Biochemist: The target is a putative gamma-glutamylcyclotransferase from Mesangiospermae.

Target sequence: MGSSFTPTPPAPPISNVFVYGSLLADDVVRLLLGRVPPSSPAVLPHYQRFSIKACVYPAIVPAQAKKVNGKVLFGITPPELYILDEFEDVEYERTTADVLLEDGSETLQADIYVWANKTDPNLLGEWDFEEWKLLHMEDFLKMTKAFMEEMELPDSKTGVET

Starting minibinder: QEENEESFTDEEFEELLEKIEKKMEKKAIELLENGESPETVEIIMNLVYKFVRKQLRRYFRRKRSPEAILKFVDRLLGFF

Folding the sequences together gives this model.
Amino acid sequence: MGSSFTPTPPAPPISNVFVYGSLLADDVVRLLLGRVPPSSPAVLPHYQRFSIKACVYPAIVPAQAKKVNGKVLFGITPPELYILDEFEDVEYERTTADVLLEDGSETLQADIYVWANKTDPNLLGEWDFEEWKLLHMEDFLKMTKAFMEEMELPDSKTGVET
Amino acid sequence: QEENEESFTDEEFEELLEKIEKKMEKKAIELLENGESPETVEIIMNLVYKFVRKQLRRYFRRKRSPEAILKFVDRLLGFF
């Protein structure tokens, strides 16, 4: 006996988002979303994380037989996803992939932010979250806070003179 | 007589980019003169550019004034 044949009401779309860089930091997520969503450690197979030359944040691109350690943020709402898209901007493309929860037993779909230029020669070396927290997180938080405060300001004047 | 306030002329956009680039260059020179390594200055400039590009995109969509963008750039550069 299967489930009901009567369609359920449409639910608001929600997303799982796999994160692997600055969004691993709860303080960054809190600035962006106003909350820290439930999360779980996870692995994204068939991608590789790189440092980006002269940048403090990393990127991932497809890479056979590689993996990326990170975490899944659960229950991301459409307004929250809009903010993440604005924050990641055009350097990344959002796509869907299967991720493996590190508790070992569950695969689930999540949105991921993949570097848009798959052959970018500036993708070099390993990126390390603990090093980023030590050396770069304070400045990154200041910049993120400034960005969010600007994002929340009312639209500027439209030809109106003061 | 409704104007499309989400559109800029290419000339207006290029003028804004030039002003932003001048501010970035001035700060980069200041940092070098204050003893920061070229590598550190490049990292700082790229971080500032990341956030400025985000606001430029919003500038086109939300009709932010050039003055508001330039003030935001000054704020970011002021962290360094």

Structural biologist: All structures and binding changes here come from computational prediction, not from laboratory measurement.

Biochemist: With the starting binder as the template, what does N46L+F80N do?

Structural biologist: It ranks far worse. Leucine cannot make the hydrogen bond from binder Asn46 to the backbone of target Ala54, and Asn80 gives up the phenylalanine's contact with target Asp139 and Met143. The binder also shifts position, and either loss could be responsible.

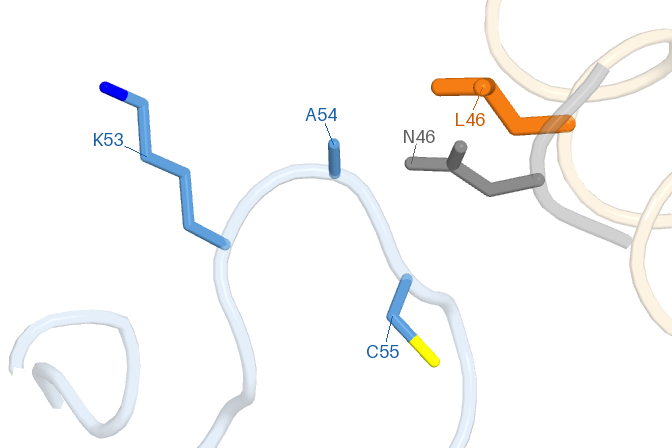
N46L near target Lys53, Ala54 and Cys55, with the old side chain gray, the new one orange and target residues blue. These views use one predicted model apiece and draw its polar contacts as dashes; the text goes by what most predictions agree on, which may be fewer bonds.

Biochemist: And V48F+R58Y+R64L+R75N?

Structural biologist: Also far worse. Phe48 still meets target Met143, but removing the binder's arginines costs a hydrogen bond to the backbone of target Met151 and salt bridges to target Glu150 and Glu149. This acidic stretch probably favors positive partners.

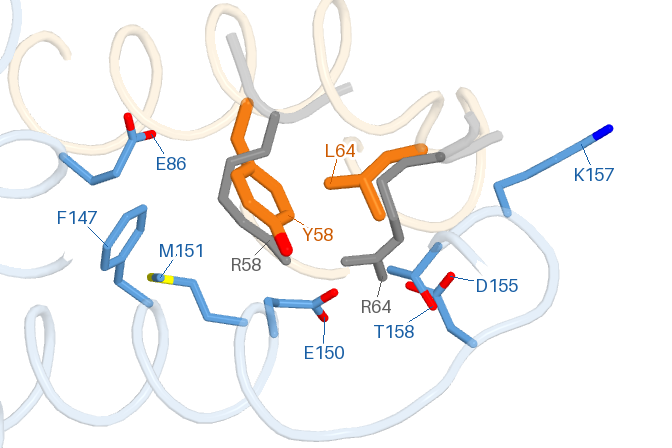
R58Y and R64L with target Glu86, Glu150, Met151 and Asp155.

Biochemist: How does L47I+K63R fare?

Structural biologist: It ranks worse. Ile47, in the binder's second helix, keeps the leucine's contacts with target Phe140 and Met143 and adds Val56. In the loop after that helix, Arg63 loses the backbone hydrogen bond to target Ser156, and neighboring Arg62 leaves target Asp155. I cannot separate the substitutions' effects.

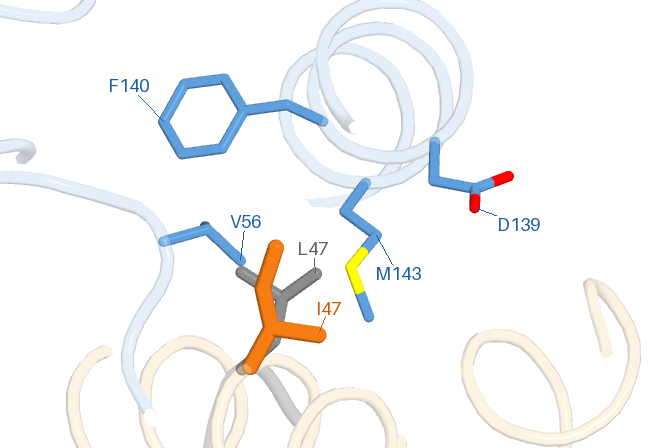
L47I among target Val56, Phe140 and Met143.

Biochemist: What about R62S+F79Y?

Structural biologist: The ranking is about the same. Ser62 gives up the salt bridge to target Asp155, which suggests that pairing is dispensable. Tyr79, in the binder's third helix, still lies against target Lys142 and Met143, though no longer Ala146. The template stays.

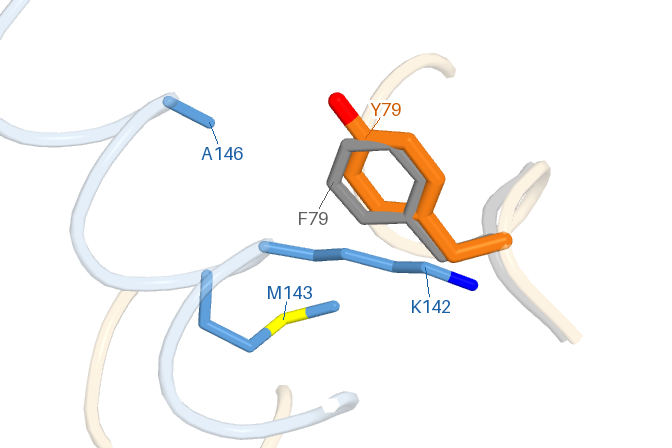
F79Y beside target Lys142, Met143 and Ala146.

Biochemist: Next is R57H+F80Q.

Structural biologist: That mutant ranks worse. His57 replaces a salt bridge to target Asp89 with a hydrogen bond, while Gln80 disengages from target Asp139 and Met143. Both polar replacements for binder Phe80 lose this contact, so its ring may be useful, though neither comes alone.

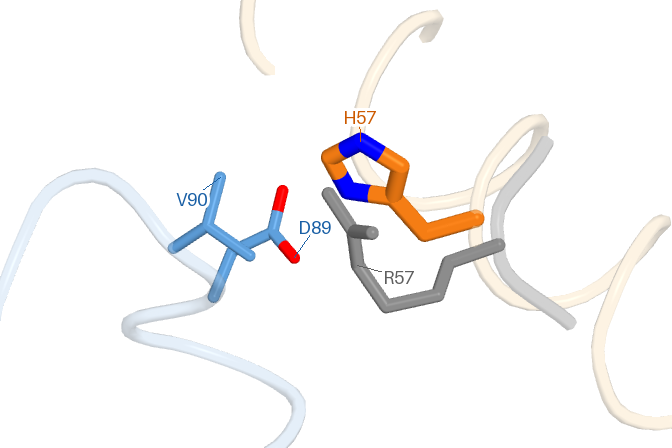
R57H with target Asp89 and Val90.

Biochemist: What happens with K50Q+F51Y+K54P+F72M?

Structural biologist: It ranks far worse. Gln50 loses the salt bridge to target Glu91. Tyr51 gains a hydrogen bond to target Thr144 but leaves Phe140, and Met72 no longer reaches target Ala146. Pro54 loses the lysine's contacts with target Phe87 and Asp89. Lacking a backbone amide hydrogen, proline may also strain the binder's main contact helix.

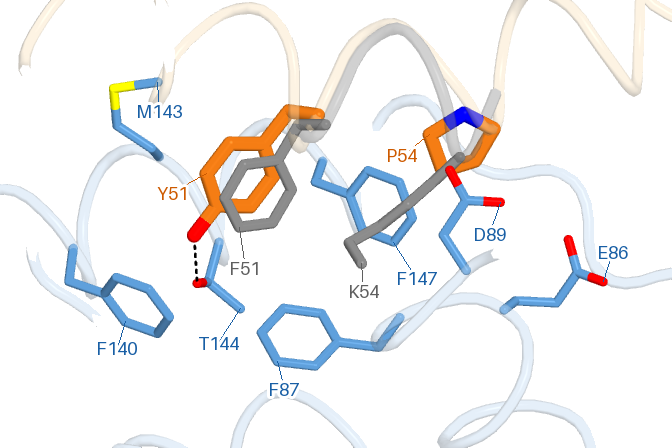
F51Y and K54P near target Phe87, Asp89, Thr144 and Phe147.

Biochemist: And L47N+K50Y?

Structural biologist: There is essentially no change in rank. Asn47 keeps target Met143 but loses Phe140. Tyr50 gives up the salt bridge to target Glu91, yet rests against that residue, Tyr57 and Phe140. Its ring may make up for the missing leucine.

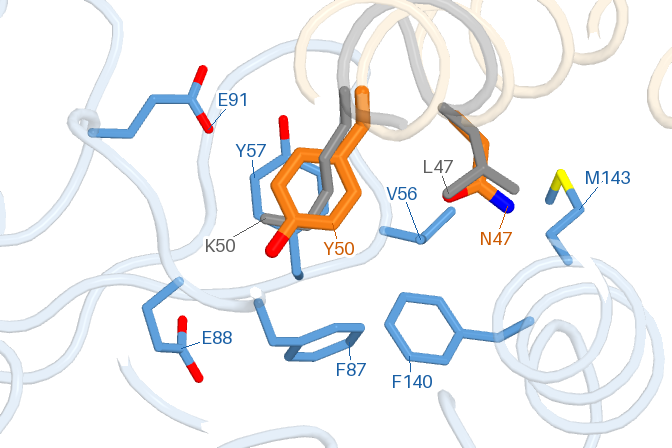
K50Y and L47N with target Tyr57, Glu91, Phe140 and Met143.

Biochemist: How about L47F+L76M?

Structural biologist: This one ranks far worse. Met76 still touches target Met143, and Phe47 adds target Val56 to the leucine's partners, while binder Phe51 loses target Phe140. The larger ring might crowd the site, but the contacts alone do not explain so large a drop.

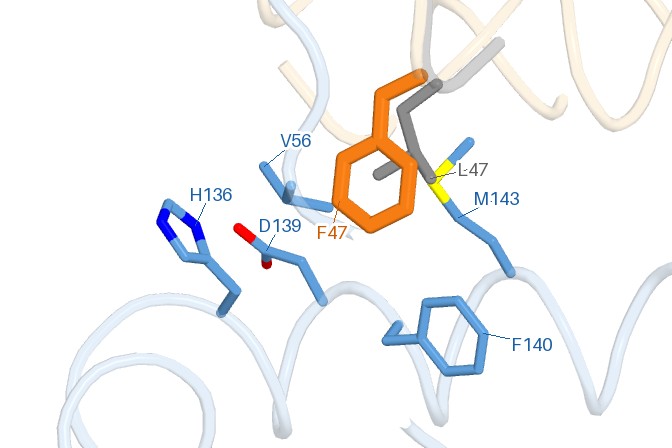
L47F near target Val56, His136, Phe140 and Met143.

Biochemist: What does E5I+F51H+Q55I+L76I give?

Structural biologist: A mutant that ranks worse. Binder position 5 stays off the interface, while Ile55 and Ile76 keep their target partners, Glu150 and Met143. The clearest change is that His51 loses target Phe87, Phe140 and Thr144. A smaller, more polar ring probably suits this hydrophobic patch less well.

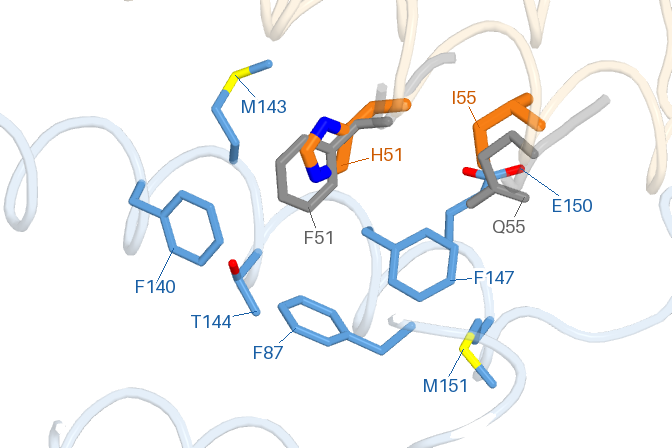
F51H and Q55I with target Phe87, Phe140, Phe147 and Glu150.

Biochemist: And K63Y+R75H?

Structural biologist: It ranks worse too. Tyr63 loses the backbone hydrogen bond to target Ser156 and only grazes Asp155. His75, shorter than arginine and mostly uncharged, forms no salt bridge with target Glu149, which plausibly contributes.

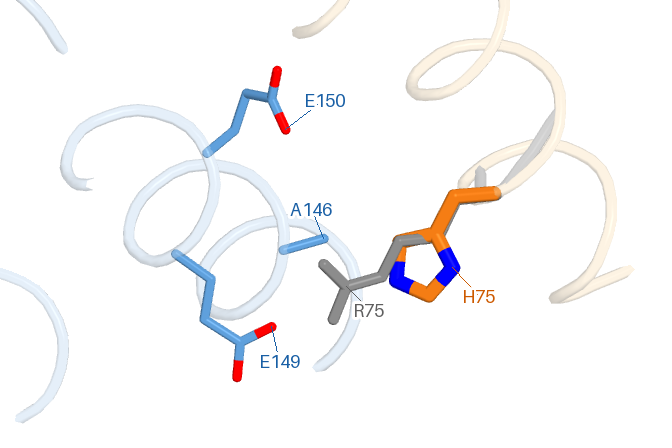
R75H beside target Ala146, Glu149 and Glu150.

Biochemist: Where does K54I+R62T land?

Structural biologist: It ranks better and becomes the template. Ile54 keeps the lysine's contacts with target Phe87, Asp89 and Phe147. It cannot hydrogen-bond to the Phe87 backbone, but binder Lys50 takes over that role, leaving target Glu91. Thr62 releases target Asp155. A hydrophobic side chain may sit more comfortably against those aromatic rings than a charged one, although the credit belongs to the pair.

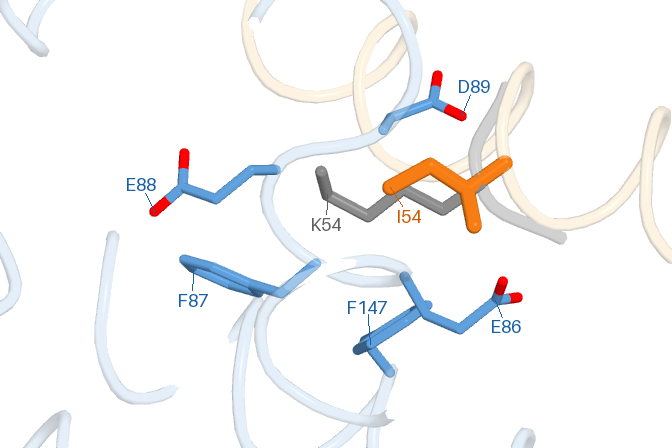
K54I with target Phe87, Asp89 and Phe147.

Biochemist: On that template, what does E3A+N46H+F51R+I54L do?

Structural biologist: It ranks far worse. Ala3 is away from the target. His46 touches target Cys55 instead of hydrogen-bonding to Ala54, and both Arg51 and Leu54 lose target Phe87. Binder Leu47 also comes off target Phe140 and Met143. Arg51 does hydrogen-bond to target Thr144, but placing a charge in this nonpolar patch is probably costly.

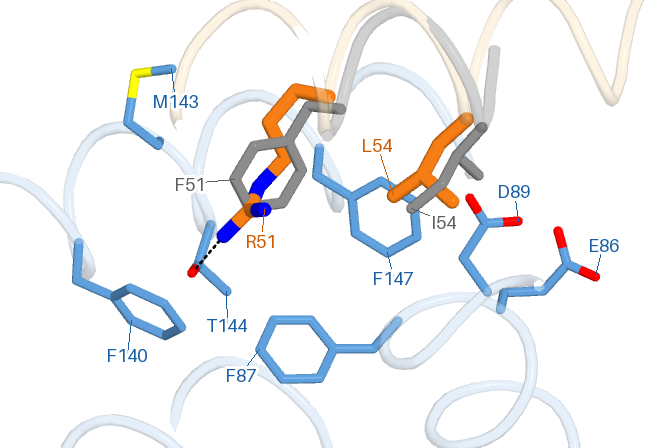
F51R and I54L near target Phe87, Met143, Thr144 and Phe147.

Biochemist: What about S7Y+L16V?

Structural biologist: It ranks level with the template, which stays. These positions, in the binder's opening loop and first helix, have no lasting contact with the target before or after. Contacts gained elsewhere, including binder Phe51 with target Phe140, bring no evident benefit.

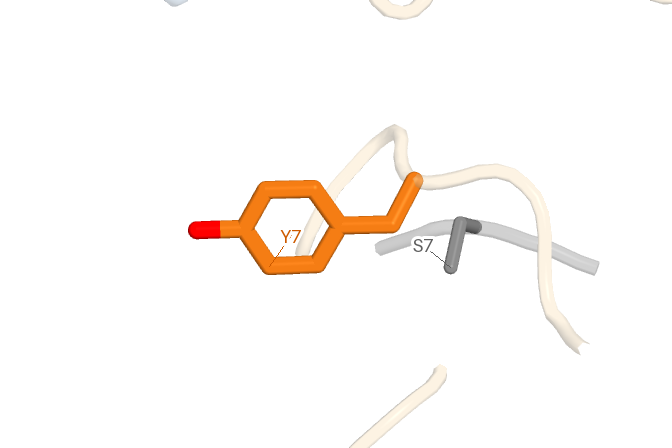
S7Y, with no target residue close enough to be drawn.

Biochemist: Next, I43L+N46S+R64E+R75M.

Structural biologist: That ranks worse. Leu43 extends from target Ala54 to Cys55 and Val56, and Ser46 preserves the hydrogen bond to Ala54. However, Glu64 loses the arginine's salt bridge and backbone hydrogen bonds and puts a negative charge beside target Glu150, while Met75 cannot pair with target Glu149. The charge changes are the likelier cause.

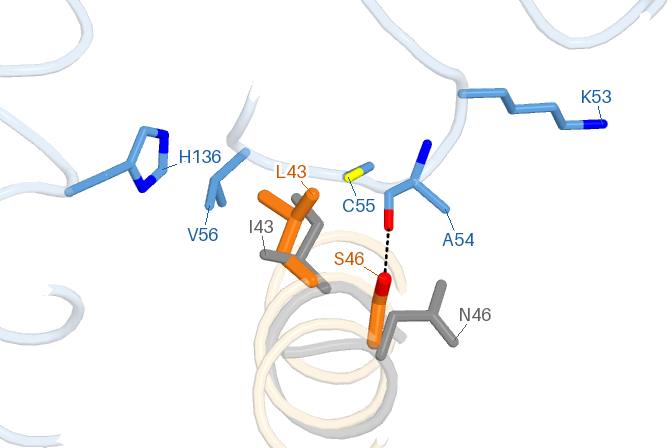
I43L and N46S with target Ala54, Cys55 and Val56.

Biochemist: And L47F+R58S?

Structural biologist: The mutant ranks far worse. Ser58 loses the arginine's salt bridge to target Glu86 and its contact with Met151. Phe47 reaches further, adding target Val56 and Asp139, while binder Lys50 stops resting against target Phe87. Both mutants carrying Phe47 fall sharply, which casts suspicion on its bulk without isolating it.

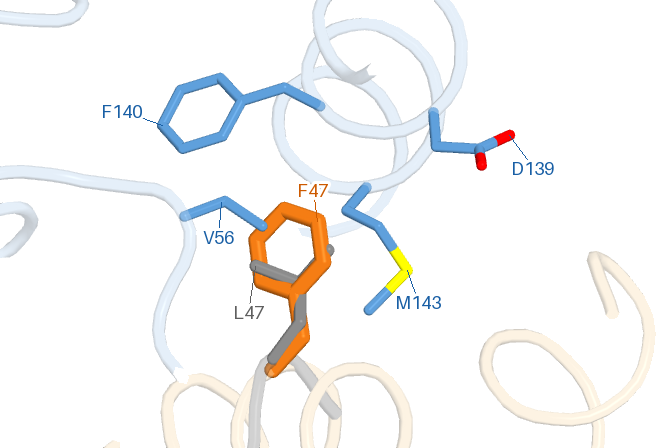
L47F among target Val56, Asp139, Phe140 and Met143.

Biochemist: How does Y59A+K63G+F72Y+R75K compare?

Structural biologist: It ranks better, so it is the new template. Lys75 preserves the salt bridge to target Glu149, and Tyr72 stays against target Ala146 and Glu150 while leaving Phe147. Ala59 has no target partner, and Gly63 just brushes target Ser156 and Lys157. Binder Lys50 regains target Glu91, and binder Arg64 hydrogen-bonds to the backbone of target Pro154. Glycine may let the loop settle differently, but no single substitution clearly explains the gain.

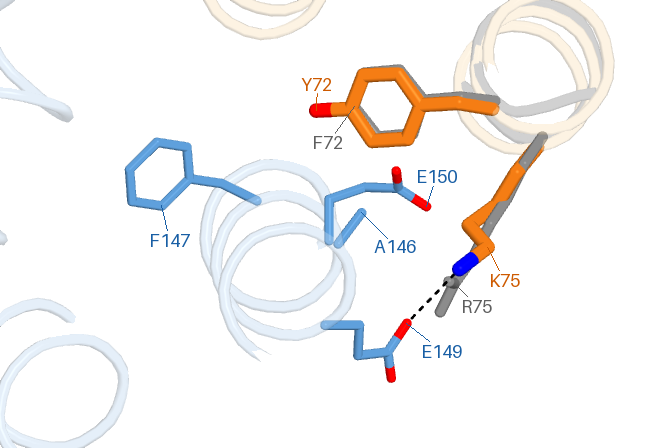
F72Y and R75K with target Ala146, Phe147, Glu149 and Glu150.

Biochemist: What does E42R+Y72V do to that template?

Structural biologist: It ranks worse. Arg42 makes only glancing contact with target Ala54, where the glutamate lay against it. Val72 keeps target Glu150 but loses Ala146, perhaps because it is too small to span that face of the target's helix.

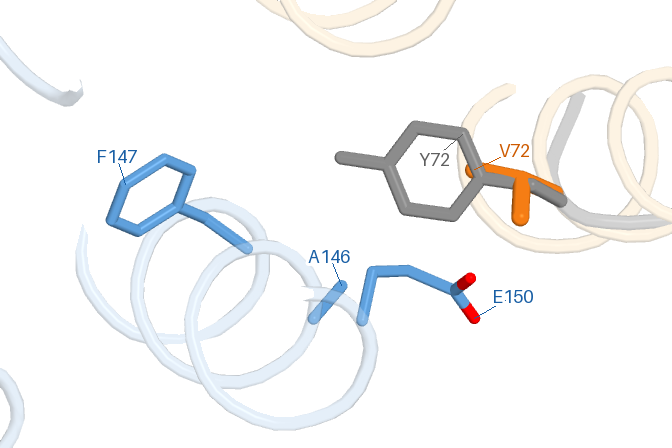
Y72V near target Ala146, Phe147 and Glu150.

Biochemist: Which design comes out best overall?

Structural biologist: The one carrying K54I+Y59A+R62T+K63G+F72Y+R75K. It ranks better than the start, and its interface is predicted with confidence.

Final binder: QEENEESFTDEEFEELLEKIEKKMEKKAIELLENGESPETVEIIMNLVYKFVRIQLRRAFRTGRSPEAILKYVDKLLGFF

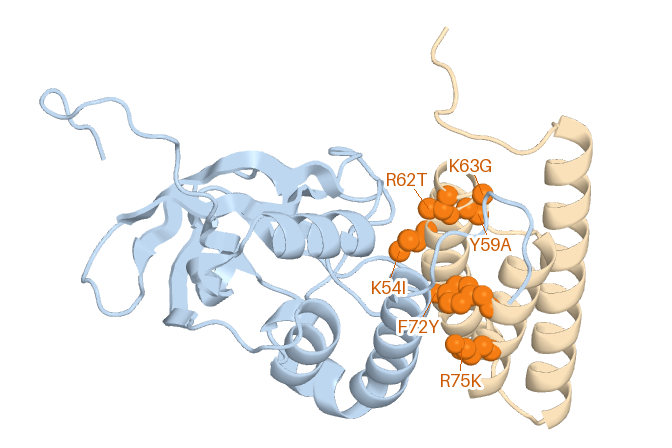
The whole final complex, with the target pale blue, the binder pale orange and side chains that differ from the start shown as orange spheres.

Biochemist: So what does this target want from a binder?

Structural biologist: The predictions favor a hydrophobic center with positive charges around it, though every mutant combines substitutions, so individual preferences are inferred. Binder Phe51, flanked by Leu47 and Ile54, covers target Phe87, Phe140, Met143 and Phe147. Binder Val48, Leu76, Phe79 and Phe80 gather around target Met143, and an aromatic ring at binder position 72 spans target Ala146 and Glu150.

At the edges, they favor binder Arg57 for target Asp89, Arg58 for target Glu86, and lysine or arginine at 75 for target Glu149. Binder Lys50 and Arg53 pair with target Glu91, and Arg61 with target Glu86. Binder Asn46 and Arg64 supply hydrogen bonds to the target's backbone, while positions 62 and 63 need no positive charge.

The changes to avoid, all seen in mutants that rank worse, are phenylalanine at binder position 47, more polar side chains at 51 or 80, proline at 54, an acid at 64, and loss of the positive charge at 57, 58 or 75.